Mutating a helical minibinder against an ArnR1-like winged helix-turn-helix protein

The starting design is a 67-residue minibinder that lays two helices against an ArnR1-like winged helix-turn-helix domain-containing protein.

Target sequence: MFKRGGVEKFLLTFIRYNARELPQHKIIDFAGSGSFYQNVEHLKRLGLIEETVCFSEEKGVRVKCVRLTDKGVQVVERLRELRELVFGRPL

Starting design: PTERDEEEVERILERYARDLLRADEWAERNGGSPRAERAYRRAFRRIVARGAREMRRAKRRMRRRAQ

Predicted complex (target, then binder):
Amino acid sequence: MFKRGGVEKFLLTFIRYNARELPQHKIIDFAGSGSFYQNVEHLKRLGLIEETVCFSEEKGVRVKCVRLTDKGVQVVERLRELRELVFGRPL
Amino acid sequence: PTERDEEEVERILERYARDLLRADEWAERNGGSPRAERAYRRAFRRIVARGAREMRRAKRRMRRRAQ
């Protein structure tokens, strides 16, 4: 059975918000906490993301964040390009 | 685009992302030689080509459903 909130939703969050760095809570909200915690260490090990601290406008404070490395940006851009083949560029 | 169109594209992206990550994991474990690097690049190109083919087919199906 296919499970929702896989690694693609983790990475697609960066496309949804058009950002290289996001508060952890936004990824959890979009992809689910299970998907987040199952994938964060693997993606770090592969060198695609880093854990950081950044300001959350929603929370009004600095929070745990996830930032794409240069390699991570390349992967996310390939996903974006593939999606755009079907739906076109947003806006 | 319909809900069916969105679901099809999501499934293609999931497979594509997982295949890319599996190839990267393999390269991390087995890299460090020109032979391993060539094998990685071949696998990467195949994954990219398949993803593009699958998306082009999905687009054609979406267009037909919209008629």
């Amino acid at each position: 059975m296919f499970k929702r909130g896989g690694v693609e939703k983790f990475l697609l969050t960066f496309i949804r918000y058009n950002a290289r760095e996001l508060p952890q809570h936004k990824i959890i909200d979009f992809a689910g906490s299970g998907s987040f915690y199952q994938n964060v260490e693997h993606l770090k090990r592969l060198g695609l993301i880093e854990e950081t601290v950044c300001f959350s406008e929603e929370k009004g404070v600095r929070v745990k964040c996830v930032r794409l490395t240069d390699k991570g940006v390349q992967v996310v851009e390939r996903l974006r390009e593939l999606r755009e083949l079907v739906f076109g560029r947003p806006l | 685009p319909t809900e069916r169109d969105e679901e099809e594209v999501e499934r293609i992206l999931e497979r594509y992302a997982r295949d890319l990550l599996r190839a990267d994991e393999w390269a991390e474990r087995n890299g460090g030689s020109p032979r391993a690097e060539r094998a990685y690049r071949r696998a990467f190109r195949r994954i990219v080509a398949r993803g593009a083919r699958e998306m082009r087919r999905a687009k054609r199906r979406m267009r037909r459903r919209a008629q």

Nothing here has been measured, and every structure and outcome comes from a computational prediction.

The binder's first helix runs along the site. Its V9 rests on target V86 and F87, L13 sits among target L12, L79, L82 and R83, and E25 reaches target H42 and L46. Binder E6 forms a salt bridge with target R83, and binder E10 with target K9. On the second helix, M55, K59 and M62 gather around target V86. Each design below mutates the current lead, meaning the best binder so far, and is compared with it.

The first mutation is F44->W, and the design scores about level with the starting one. On the second helix, binder F44 lies against target R78. The larger tryptophan only grazes target V75, and binder L21 loses contact with target L46. These shifts seem to matter little, and the starting design remains the current lead.

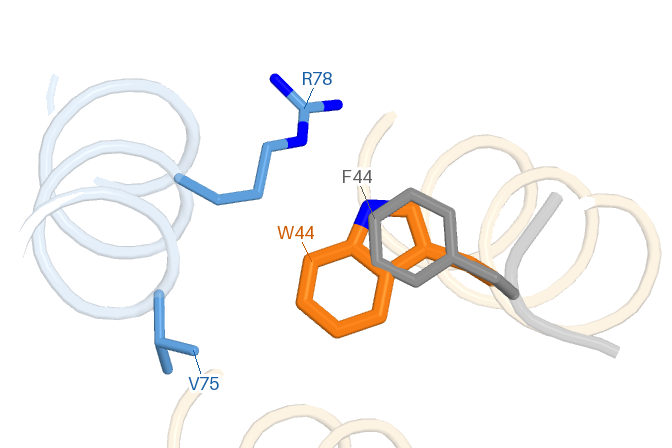
F44->W beside target V75 and R78, with the old side chain in gray, the new one in orange and target residues in blue. Here and below, any dashes link polar atoms that lie close in one sampled model; the text follows the consensus of the predictions, so the two can differ.

Pairing E6->V with E25->D gives a design that scores far below the current lead. Valine keeps neither the glutamate's salt bridge to target R83 nor its contact with target F87. The shorter D25 leaves target H42, stays on L46 and pairs with R45, but binder R29 also comes near that positive charge. The bridge from binder E10 to target K9 disappears too. Lost charge pairs may explain the drop, though the two mutations cannot be separated.

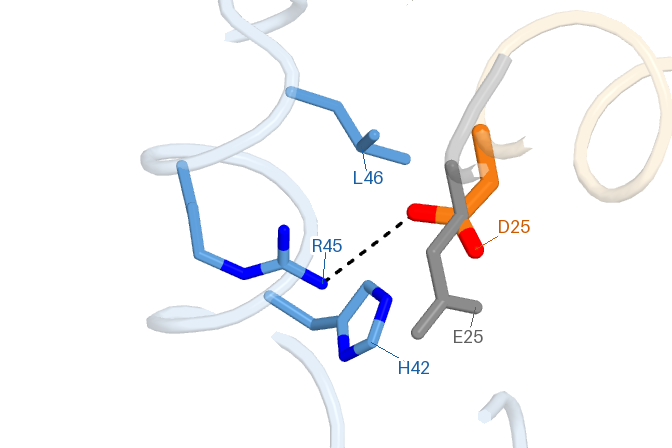
E25->D with target H42, R45 and L46.

K59->W, made alone, scores far below the current lead. The lysine lies against target V86, presumably using the hydrocarbon part of its chain. With tryptophan there, the binder can no longer be placed reliably, so there are no new contacts to read. A rigid, bulky ring may fit poorly where a flexible chain is comfortable, even beside a hydrophobic partner.

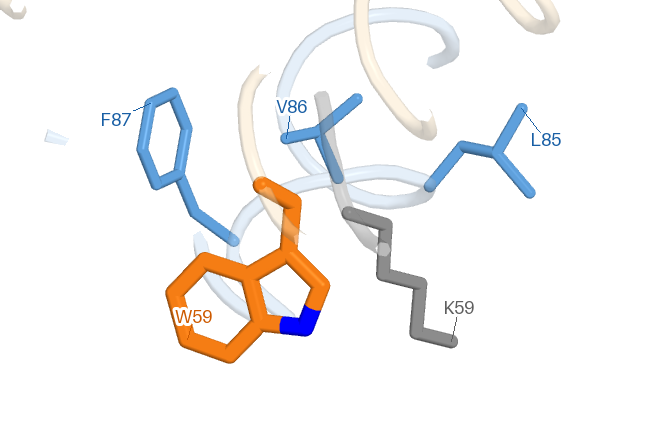
K59->W near target L85, V86 and F87.

The next design combines V9->I and M62->D, and it scores far below the current lead. Binder V9 and M62 come from different helices to meet target V86 and F87, and the variant's position is uncertain. Isoleucine adds bulk to this cluster, while aspartate brings a charge to a nonpolar surface. Either could be responsible.

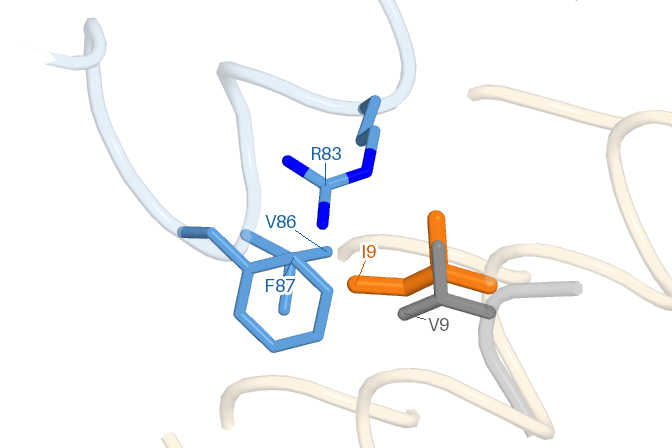
V9->I laid onto the earlier design's pose, with target R83, V86 and F87.

With A58->S and K59->F, the design scores far below the current lead. Binder A58 just brushes target V86, and K59 rests against it. The prediction settles on no dependable arrangement for the variant. This agrees with the idea that position 59 is a poor place for an aromatic ring, although serine, a weaker helix former than alanine, may contribute.

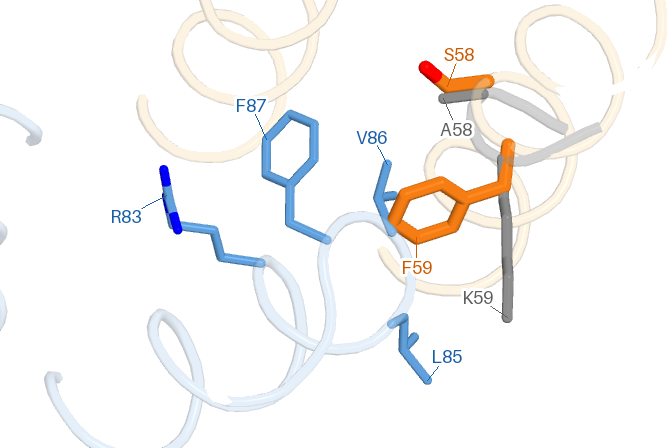
K59->F and A58->S laid onto the earlier design's pose, with target R83, L85, V86 and F87.

D5->F together with E28->Y scores far below the current lead. The tyrosine lies against target R45 and L46, which the glutamate hardly reaches. At the other end, however, binder position 5 moves from target F87 to V86. Binder P1 loses target F87, and binder K59 and M62 both lose target V86. The phenylalanine may be displacing its neighbours, so a new contact has to be weighed against those that vanish.

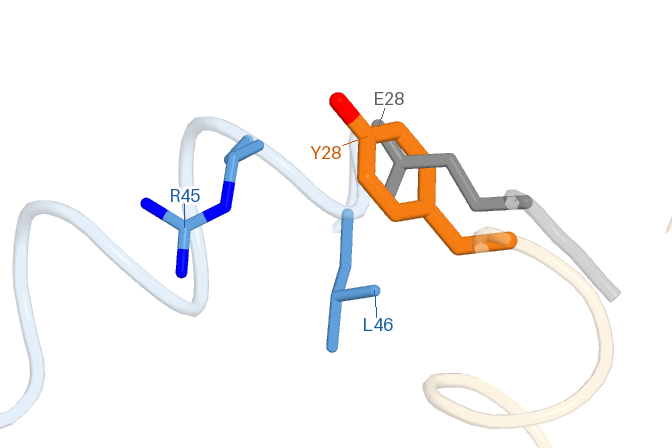
E28->Y with target R45 and L46.

A design carrying D5->M and E25->V scores far below the current lead. Binder D5 originally touches target F87, and binder E25 lies on target H42 and L46. Where their replacements sit is unclear, so contacts cannot explain the result. Both mutations exchange an acid for a hydrophobic side chain, which is evidently no guarantee of improvement.

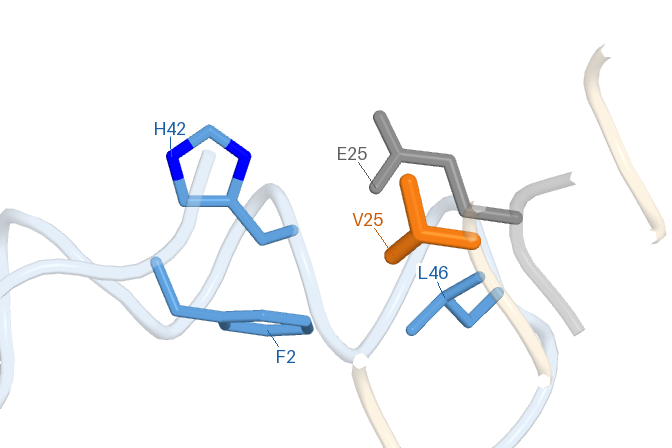
E25->V near target F2, H42 and L46.

The single mutation E28->K scores below the current lead. Binder E28 only skims target R45 and L46, whereas the lysine donates a hydrogen bond to the backbone of R45. It also puts a positive charge near that arginine, which might cost more than the bond returns. The starting design is still the current lead.

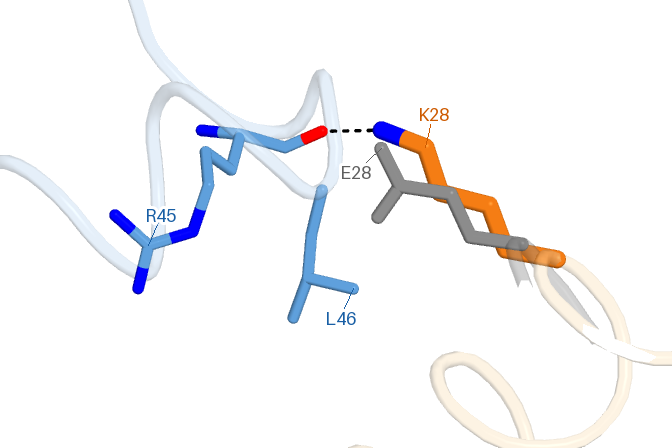
E28->K beside target R45 and L46.

When L20->F is joined by E37->R, the design scores above the current lead. Midway along the first helix, L20 has no lasting contact with the target, but phenylalanine reaches target V75, R78 and L79. Binder position 37 holds no steady contact as either residue. The surrounding charges also rearrange: binder E14 pairs with target K9, binder R18 pairs with target E8, and binder E10 and E14 no longer crowd that acid. Binder L13 gives up target L82. A ring covering a largely nonpolar patch is a plausible cause, although an indirect effect of R37 cannot be excluded. Both mutations are carried forward.

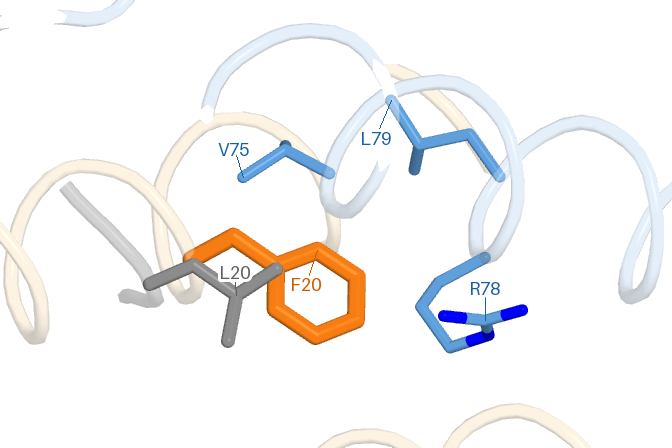
L20->F with target V75, R78 and L79.

On this background, D5->Y scores far below the current lead. The aspartate sits against target F87, while the tyrosine variant has no trustworthy placement. Here position 5 is tested alone. An acid near the start of a helix interacts favorably with the helix dipole, and losing it could also have hurt the phenylalanine and methionine variants.

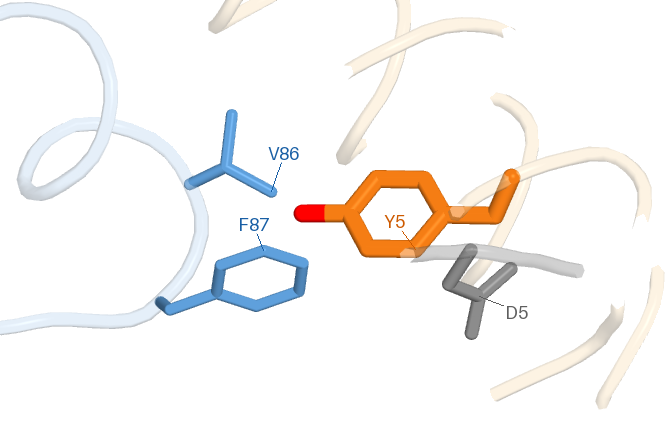
D5->Y laid onto the earlier design's pose, with target V86 and F87.

The mutation D24->N scores above the current lead. Binder D24 rests on target L46, and the asparagine makes light contact with target L46, L48, K71 and V75. The two side chains are almost the same size, so the likely difference is charge: a neutral amide is easier to draw out of water into mostly hydrophobic surroundings. N24 joins F20 and R37 in the current lead.

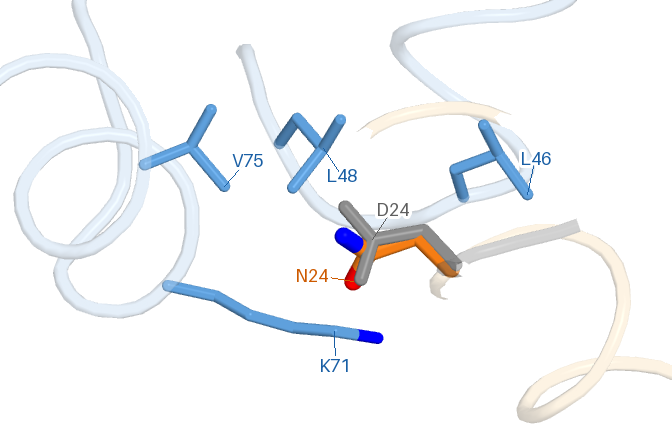
D24->N among target L46, L48, K71 and V75.

Combining L13->Y and R18->L produces a design that scores far below the current lead. Binder L13 nestles against target L12, L79 and R83, and binder R18 forms a salt bridge with target E8. The variant cannot be positioned with any certainty. Tyrosine may be too large for the leucine's space, and leucine cannot replace the arginine's charge, but the share of each is unknown.

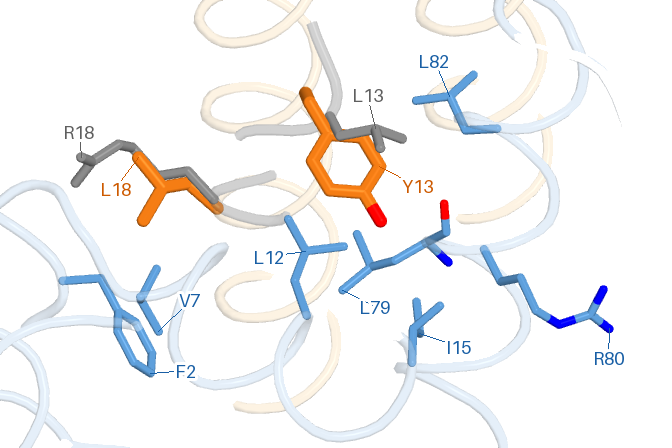
L13->Y and R18->L with target residues including V7, L12, L79 and L82.

The design with D5->T and E25->G scores far below the current lead. Threonine keeps the contact with target F87. Glycine, having no side chain, loses the hydrogen bond that binder E25 now makes to target H42 and scarcely meets target L46. Binder E28 gains a salt bridge to target K71, while binder E14 loses its bridge to target K9. Glycine may also loosen the helix, and removing the acid at position 5 could add to the damage.

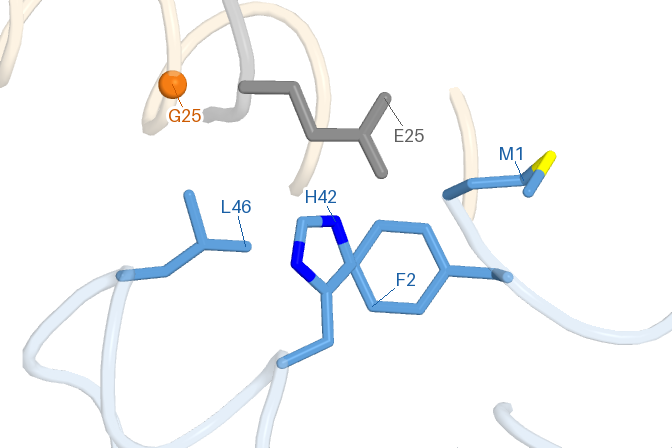
E25->G near target M1, F2, H42 and L46.

E6->W with E10->Q scores far below the current lead. In the lead, binder E6 touches target F87 and binder E10 pairs with target K9. The predicted complex is too uncertain to show what the replacements do. Removing two acids near target K9 and R83 may spoil the charge match, and tryptophan's bulk is another possible cause.

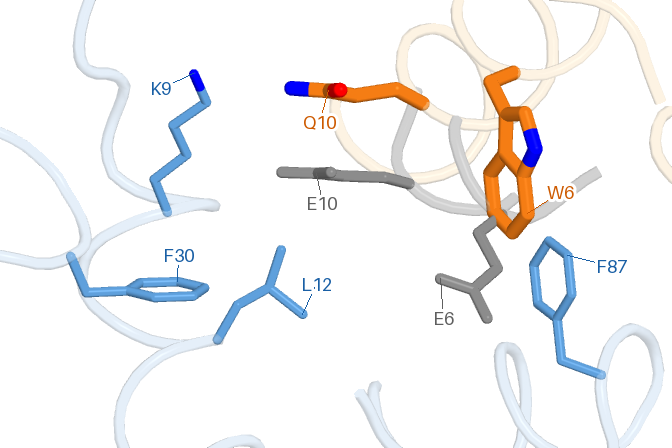
E10->Q and E6->W with target K9, L12, F30 and F87.

Next come E14->V and L21->I, which together score above the current lead. Valine stays against target E8 but gives up the glutamate's salt bridge with target K9. Binder L21, which by now touches target F2, V7 and L11, becomes an isoleucine touching target V7, E8 and L11. Removing an acid beside target E8 may be worth more than the lost bridge, or the new branching may fit the surface better. Neither mutation is tested alone, and both enter the current lead.

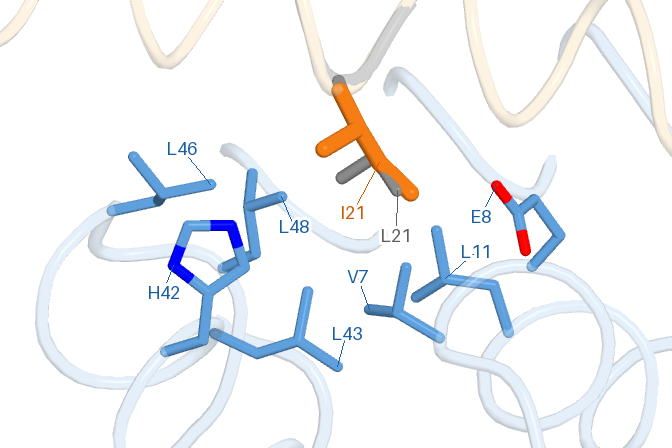
L21->I with target residues including V7, E8, L11 and L46.

With R18->H and N24->Q, the design scores far below the current lead. Histidine replaces the arginine's salt bridge to target E8 with a hydrogen bond, though it also removes a positive charge near target K3. Binder N24 hydrogen-bonds to target K71 in this lead, while the longer glutamine lies on target L46 and L48 instead. Binder I21 also loses target E8. The result suggests that these polar contacts depend on exact charge or reach.

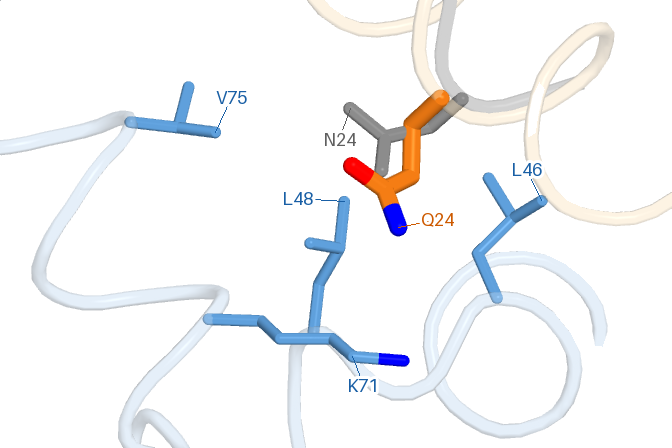
N24->Q among target L46, L48, K71 and V75.

The pair Y16->W and A17->V scores far below the current lead. Binder Y16 now only grazes target L79 and L82, whereas tryptophan spreads over target V75, R78, L79 and L82. Valine keeps the alanine's contacts with target E8 and L79. Nearby, binder L13 trades target R83 for L82, and binder F20 loses target R78 and L79. The tryptophan appears to compete with F20 for the same surface, and valine may be too bulky for the alanine's place.

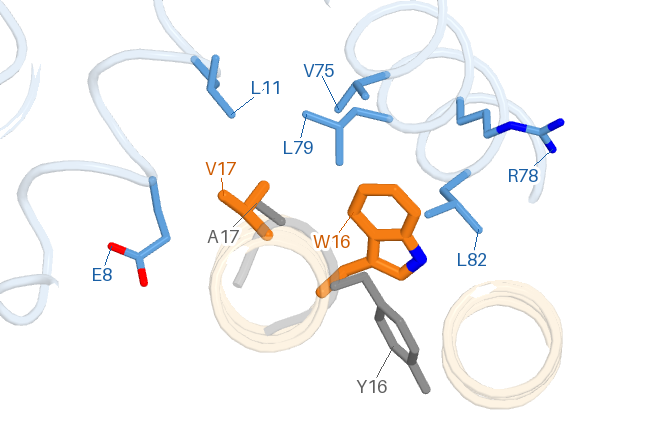
Y16->W and A17->V with target E8, L11, V75, R78, L79 and L82.

A design with A17->E and M62->E scores far below the current lead. Binder A17 sits against target E8 and L79, and binder M62 against target V86 and F87. No reliable arrangement emerges for the variant. One glutamate would face another acid, and the other a hydrophobic patch, as in M62->D, so both are plausible liabilities.

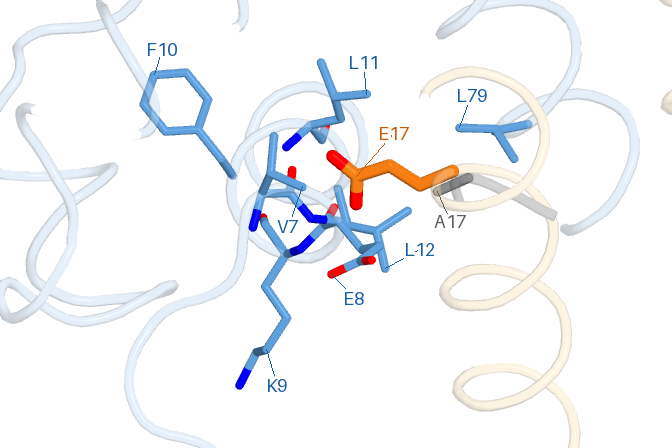
A17->E laid onto the earlier design's pose, with target residues including E8, L11, L12 and L79.

The best design overall carries E14->V, L20->F, L21->I, D24->N and E37->R. It scores far above the starting design, and its interface is predicted with confidence.

Final design: PTERDEEEVERILVRYARDFIRANEWAERNGGSPRARRAYRRAFRRIVARGAREMRRAKRRMRRRAQ

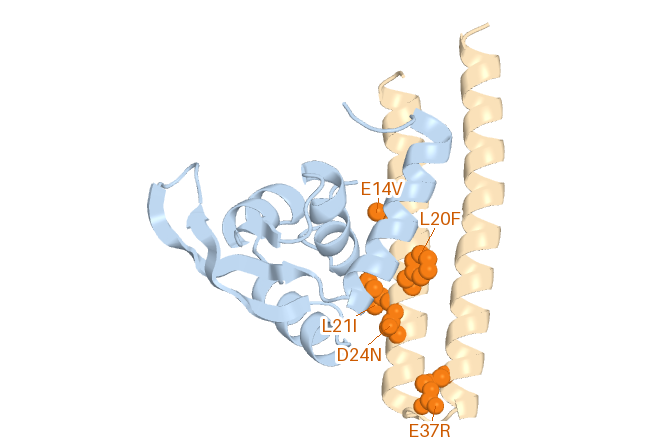
The whole final complex, with the target in pale blue, the binder in pale orange and the side chains that differ from the start as orange spheres.

The predictions favor a binder whose first helix presents a closely fitted hydrophobic face. This means L13 against target L12 and L79, a small A17 beside target E8, F20 across target V75, R78 and L79, and V14 and I21 near target E8. At one end, binder V9, M55 and M62 supply nonpolar side chains around target V86, with a flexible K59 alongside and an acidic D5 by target F87.

Around that face, the favored polar residues have specific partners: binder E6 with target R83, binder R18 with target E8, a neutral N24 with target K71, and E25 with target H42. The evidence is most direct for D5, N24 and K59, since most other preferences rest on paired mutations or modelled contacts.

The predictions argue against aromatic rings at binder positions 5 and 59 and lysine at 28. With less certainty, they disfavor acids at 17 and 62, a shortened side chain at 25, and larger rings at 13 or 16. Added bulk looks most promising where it reaches unoccupied target surface without taking it from a neighbour.